Interviewer: The target is an HPt domain-containing protein from Vibrio: MDEFNLLQNDKIVSLSAQVGEEMMSALLDLFKQELQQYIGQVESIDINSQTREQIARTCHAIKGSAPSFGAILLTEKAAEMDGFYKQQRFSEFDQQCAGLLSILRRTVYKLEQLQQQLR

The starting nanobody, numbered sequentially along its chain, is: QVQLVESGGGLVRTGGSLRLSCAASGSEYSYYITKWYRQAPGLQREWIATIFPRGLVFYASSVEGRFTGSRENEETVYLYLNNLEPEDTAVYYCEVFELSTLKSYWGQGTQVTVSS

Designer: All structures and binding outcomes here come from computer predictions, with nothing measured in the lab.

Interviewer: The first step mutates the binder with Y31V in CDR1 and T50S in CDR2. What happens?

Designer: It underperforms the starting design by a wide margin in silico, with no reliable binding pose. The binder's Y31 lies against target G64, S65, S68 and F69, while T50 only grazes M23. Valine probably cannot cover the surface that the ring does, though the two mutations aren't tested separately.

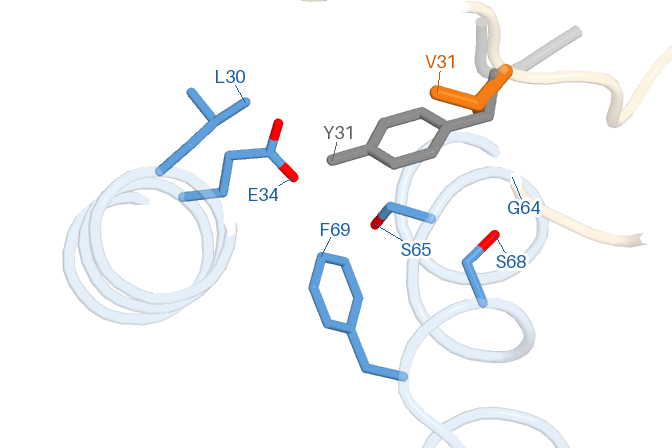
Y31V laid onto the starting pose near target G64, S65, S68 and F69, with the old side chain gray, the new one orange and target residues blue. Throughout, dashed lines are the polar contacts of just the one model drawn; the discussion ignores those that don't recur across predictions.

Interviewer: What about Y29W and F52D?

Designer: This also underperforms badly in silico, and its placement is uncertain. In the parent, meaning the best design so far, Y29 contacts target H60, K63 and G64 and hydrogen-bonds to K63. F52 rests on the target's nonpolar M23, A26 and L27. A charged aspartate seems a poor match there, and the bulkier tryptophan may contribute too.

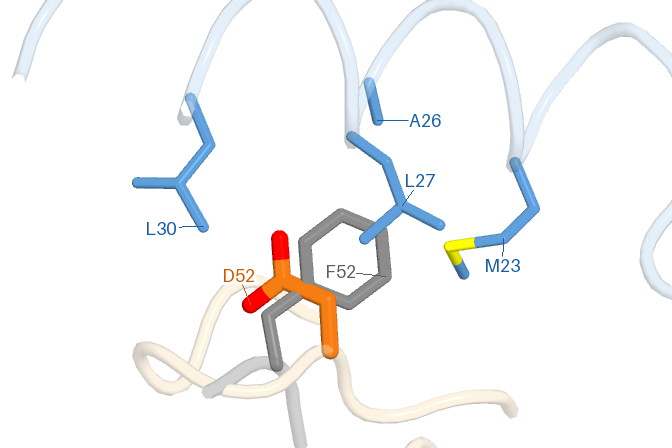
F52D beside target M23, A26, L27 and L30.

Interviewer: And L56R in CDR2 with L102I in CDR3?

Designer: That pair outperforms the parent in silico and is carried forward. L56 has no consistent partner, whereas arginine brushes target A26. I102 meets target S14, L15 and Q18 just as leucine does. Such small contact changes don't explain the gain.

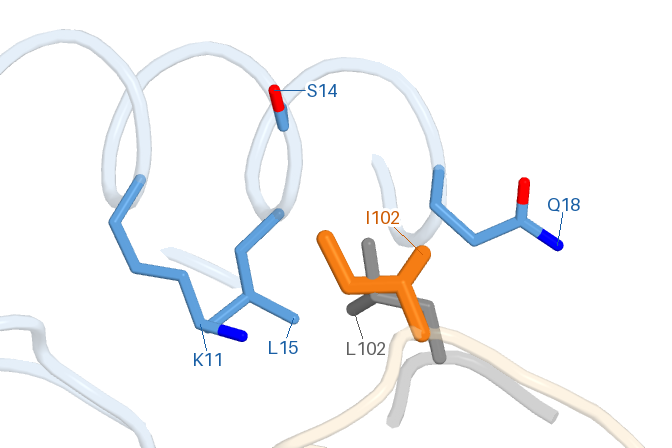
L102I beside target K11, S14, L15 and Q18.

Interviewer: How do F97P and L99N fare in CDR3?

Designer: In silico they underperform severely, leaving no dependable pose. The parent's F97 sits against target L15, Q18 and V19. L99 touches L15 and L27, and its backbone hydrogen-bonds to K11. Proline and polar asparagine likely strip away much of this hydrophobic cover, and proline may distort the backbone.

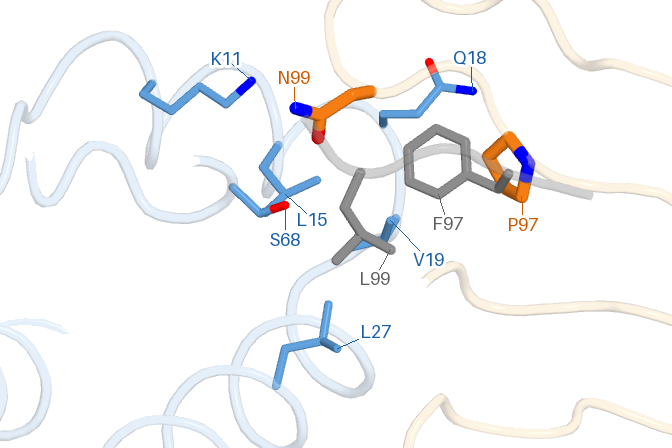
L99N and F97P laid onto the parent's pose near target K11, L15, Q18, V19 and L27.

Interviewer: Next come I33H, L99W and S100Y.

Designer: The variant heavily underperforms in silico and cannot be placed with confidence. I33 and L99 both contact target L27, and the backbone of S100 hydrogen-bonds to K11 and S68. Histidine brings polarity to a greasy spot and tryptophan may crowd it, but any of the three could be responsible.

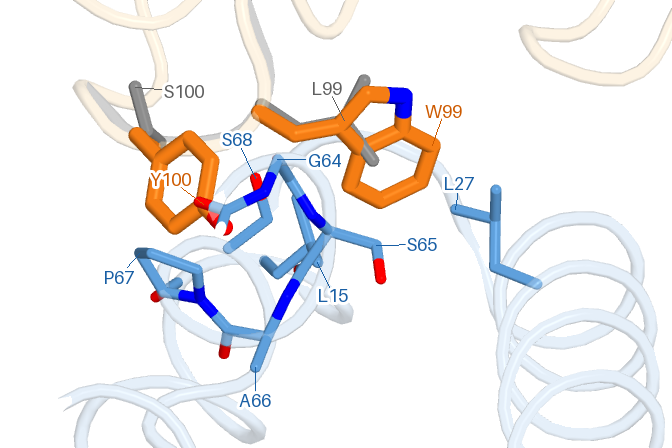
L99W and S100Y laid onto the parent's pose near target L15, L27, P67 and S68.

Interviewer: What do F58K, E98D and L99M do?

Designer: Together they outperform the parent in silico, so this becomes the new parent. M99 keeps leucine's contacts and also reaches target S68 and F69, plausibly because methionine is longer and more flexible. K58 newly skims A26, while position 98 stays out of steady contact. The binder's F52 shifts from target A26 to L30, and its R54 leaves L30 and gains a hydrogen bond to the backbone of A61. No single mutation can claim the gain.

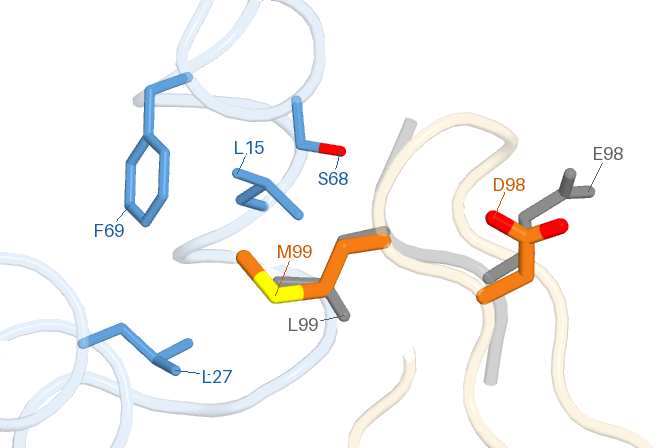
L99M and E98D, with target L15, L27, S68 and F69.

Interviewer: Now take R54K, R56S and T101I.

Designer: They underperform by a long way in silico, and no trustworthy pose emerges. The parent's R54 forms a salt bridge with target E34 alongside that bond to A61. R56 only grazes L30 and Q33, as T101 does K11. Lysine keeps the charge but lacks arginine's broad hydrogen-bonding head, so it may be unable to serve both partners.

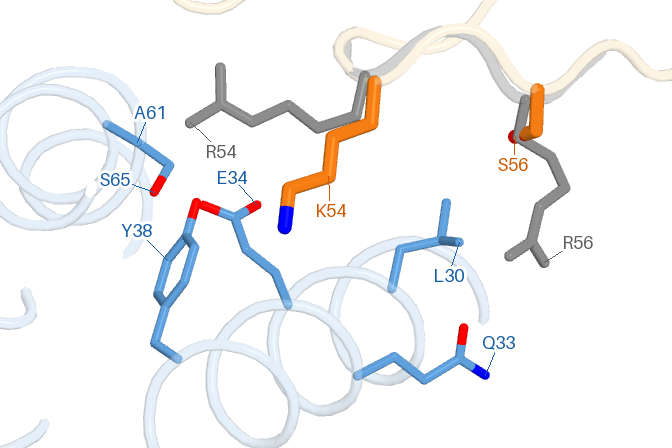
R54K and R56S laid onto the parent's pose near target L30, Q33, E34 and A61.

Interviewer: What about R54I with R56K?

Designer: Again the design underperforms greatly in silico, with its position unresolved. Isoleucine's side chain can form neither the salt bridge to target E34 nor the hydrogen bond to A61. Since R56K conserves the charge at a marginal contact, position 54 is the likelier cause.

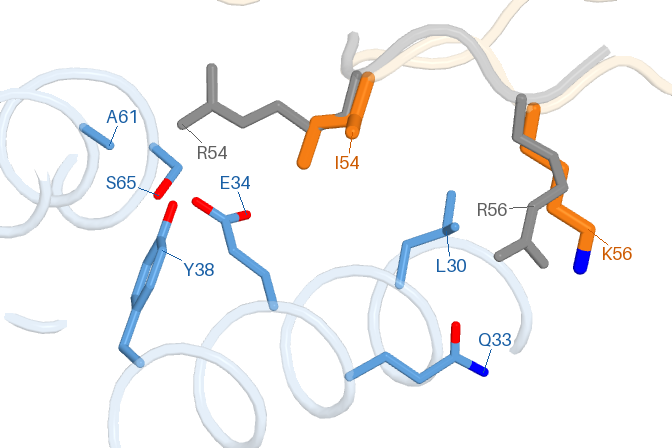
R54I and R56K near target L30, Q33, E34 and A61.

Interviewer: Back in CDR1, how do Y29I and Y31E turn out?

Designer: The pair falls far short in silico, underperforming without a credible pose. In this parent, Y29 leans on target P67, and Y31 still covers G64, S65, S68 and F69. Both rings disappear, and glutamate would put a charge against an uncharged patch, which is probably costly.

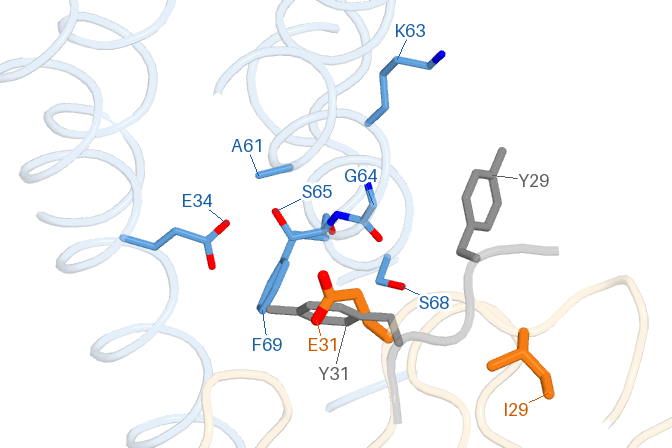
Y31E and Y29I laid onto the parent's pose near target G64, S65, S68 and F69.

Interviewer: And R56M with S100F?

Designer: This outperforms the parent in silico, and both mutations are kept. M56 settles against target L30, which arginine only brushes. F100 preserves the backbone hydrogen bonds to K11 and S68 and adds contact with P67. Aromatic rings often sit well against proline, so both changes plausibly add useful nonpolar contact.

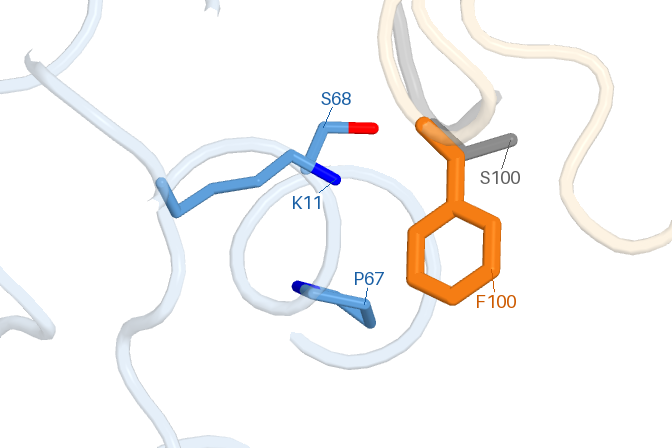
S100F beside target K11, P67 and S68.

Interviewer: What follows from Y31N and F97I?

Designer: They underperform sharply in silico. N31 hydrogen-bonds to target S68 but gives up tyrosine's broad coverage. I97 loses L15 and V19 and hardly reaches Q18. The binder's I33 and F52 pick up M23 and A26 respectively, while R54 loses its bond to A61. The new contacts apparently cannot make up for the missing rings.

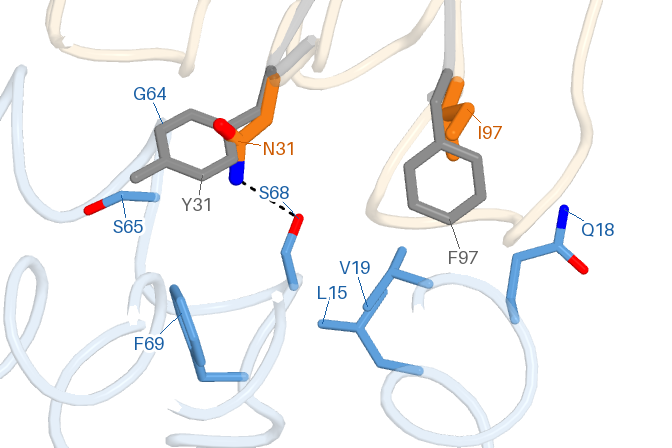
Y31N and F97I with target L15, Q18, V19, G64, S65, S68 and F69.

Interviewer: Suppose the step is F97W, F100P and I102Q.

Designer: In silico, that underperforms by a large margin. W97 retains target L15, Q18 and V19. P100, however, loses P67 and the backbone bonds to K11 and S68, only skimming G64 and S68. Q102 trades isoleucine's packing along K11, S14, L15 and Q18 for a hydrogen bond to Q18. The binder's Y29 moves from P67 to H60, K63 and G64, and Y31 loses S68 and F69. Positions 100 and 102 look more suspect than the tryptophan.

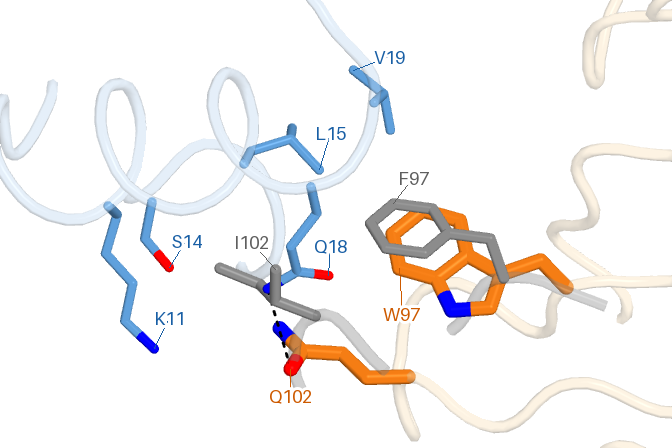
F97W and I102Q beside target K11, S14, L15, Q18 and V19.

Interviewer: How about I33V and M56I?

Designer: The result is about level with the parent in silico, and the parent stays. V33 has only a light touch on target L27, and I56 likewise on L30, where the parent's residues sit more snugly. These positions seem to tolerate shorter nonpolar side chains.

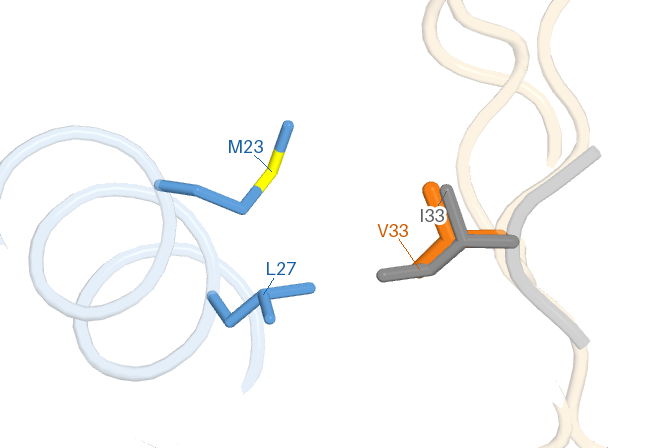
I33V beside target M23 and L27.

Interviewer: What is the outcome of R54N and F100Y?

Designer: The variant underperforms drastically in silico. N54 contacts target L30 but loses the E34 salt bridge and the A61 bond. Y100 keeps P67 and the backbone bond to K11, though not the one to S68. Losing arginine is probably the larger cost, but the tyrosine isn't cleared.

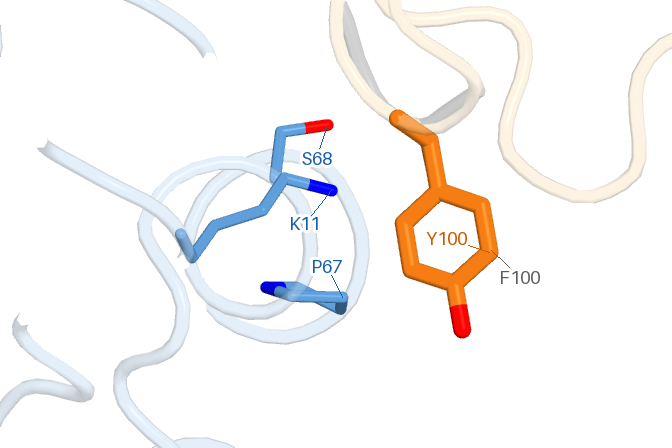
F100Y beside target K11, P67 and S68.

Interviewer: And Y29P, F52Y and F100K together?

Designer: They underperform steeply in silico, yielding no convincing pose. The parent's Y29 and F100 both touch target P67, and both rings are removed. F52Y adds a hydroxyl by the nonpolar M23, L27 and L30, where it might lack a partner. The effects can't be separated.

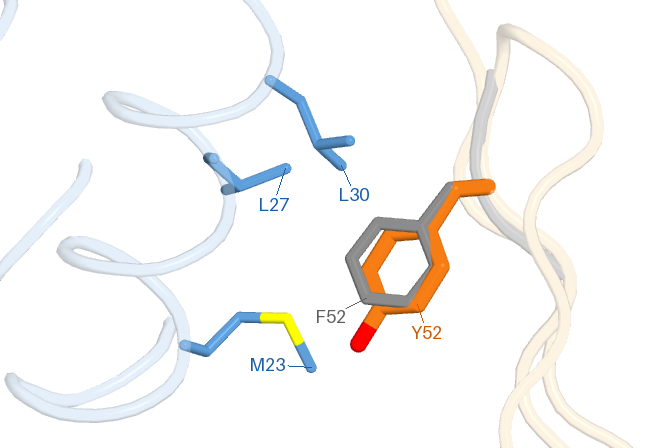
F52Y laid onto the parent's pose beside target M23, L27 and L30.

Interviewer: What does F97Y do alongside F100P?

Designer: This combination underperforms in silico, and by a lot. Y97 keeps target Q18 and V19 but loses L15. P100 retains the backbone bond to K11 while losing S68 and P67, and the binder's F52 gains A26. Proline has no backbone NH and restricts the loop's shape, which may hurt in both variants that carry it at position 100.

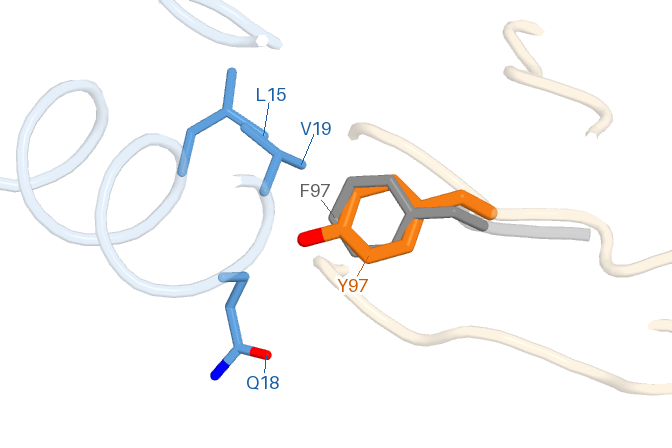
F97Y beside target L15, Q18 and V19.

Interviewer: What if M99L and I102L restore the starting leucines?

Designer: The design roughly ties the parent in silico and doesn't replace it. L99 keeps target L15 and L27 but drops S68 and F69, and L102 keeps S14 and L15 but drops K11 and Q18. The binder's I33 gains M23, while F97 loses L15. Those extra contacts therefore seem dispensable here, which cautions against crediting the earlier gains to M99 or I102.

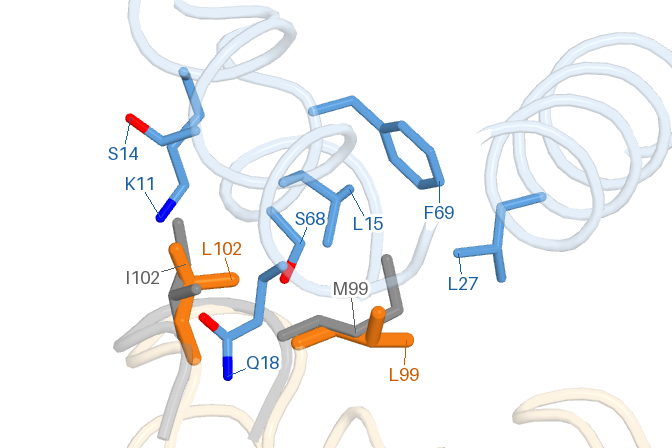
M99L and I102L with target K11, S14, L15, Q18, L27, S68 and F69.

Interviewer: And Y31G with R54G?

Designer: It underperforms the parent enormously in silico, with no well-defined pose. Glycine removes both the ring covering target G64, S65, S68 and F69 and the side chain linking E34 and A61. Added loop flexibility may compound the loss.

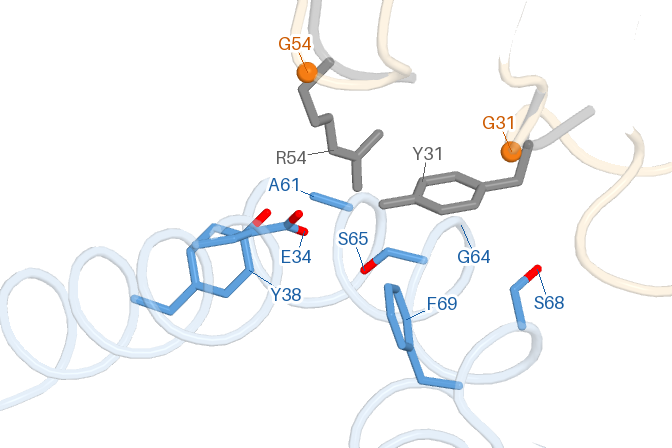
Y31G and R54G laid onto the parent's pose near target E34, A61, G64, S65, S68 and F69.

Interviewer: Which design is best overall?

Designer: The one carrying L56M, F58K, E98D, L99M, S100F and L102I. It far outperforms the starting design in silico, with a confidently predicted interface.

Its sequence is: QVQLVESGGGLVRTGGSLRLSCAASGSEYSYYITKWYRQAPGLQREWIATIFPRGMVKYASSVEGRFTGSRENEETVYLYLNNLEPEDTAVYYCEVFDMFTIKSYWGQGTQVTVSS

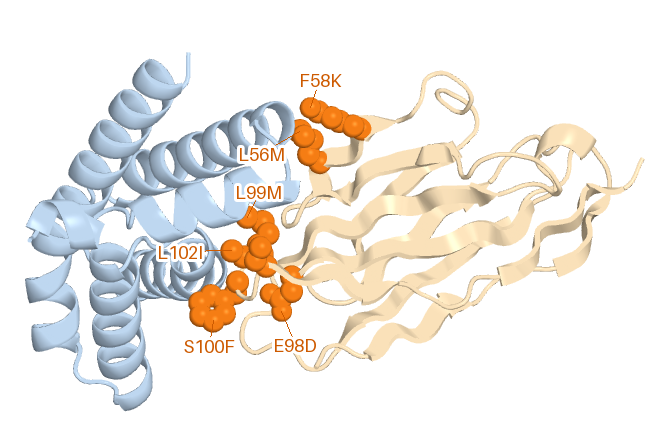
The final complex, with the target pale blue, the binder pale orange and side chains that differ from the start as orange spheres.

Interviewer: So what does this target want from a binder?

Designer: The predictions favor broad nonpolar coverage of its helices, with a few precise polar bonds. On the binder, they favor Y31 over target G64, S65, S68 and F69, F52 against M23, L27 and L30, and F97 against L15, Q18 and V19. Arginine is preferred at 54, linking target E34 and the backbone of A61. Binder Y29 and F100 supply rings beside target P67, with the backbone at 100 bonding to K11 and S68.

There is more freedom among medium-sized nonpolar residues on the binder: isoleucine or valine at 33, methionine or isoleucine at 56, methionine or leucine at 99, and isoleucine or leucine at 102.

The predictions argue against shrinking the rings, putting charged or polar groups on the greasy patches, replacing R54 even with lysine, and placing proline at 97 or 100. Because every step combines mutations, each of these preferences remains an inference.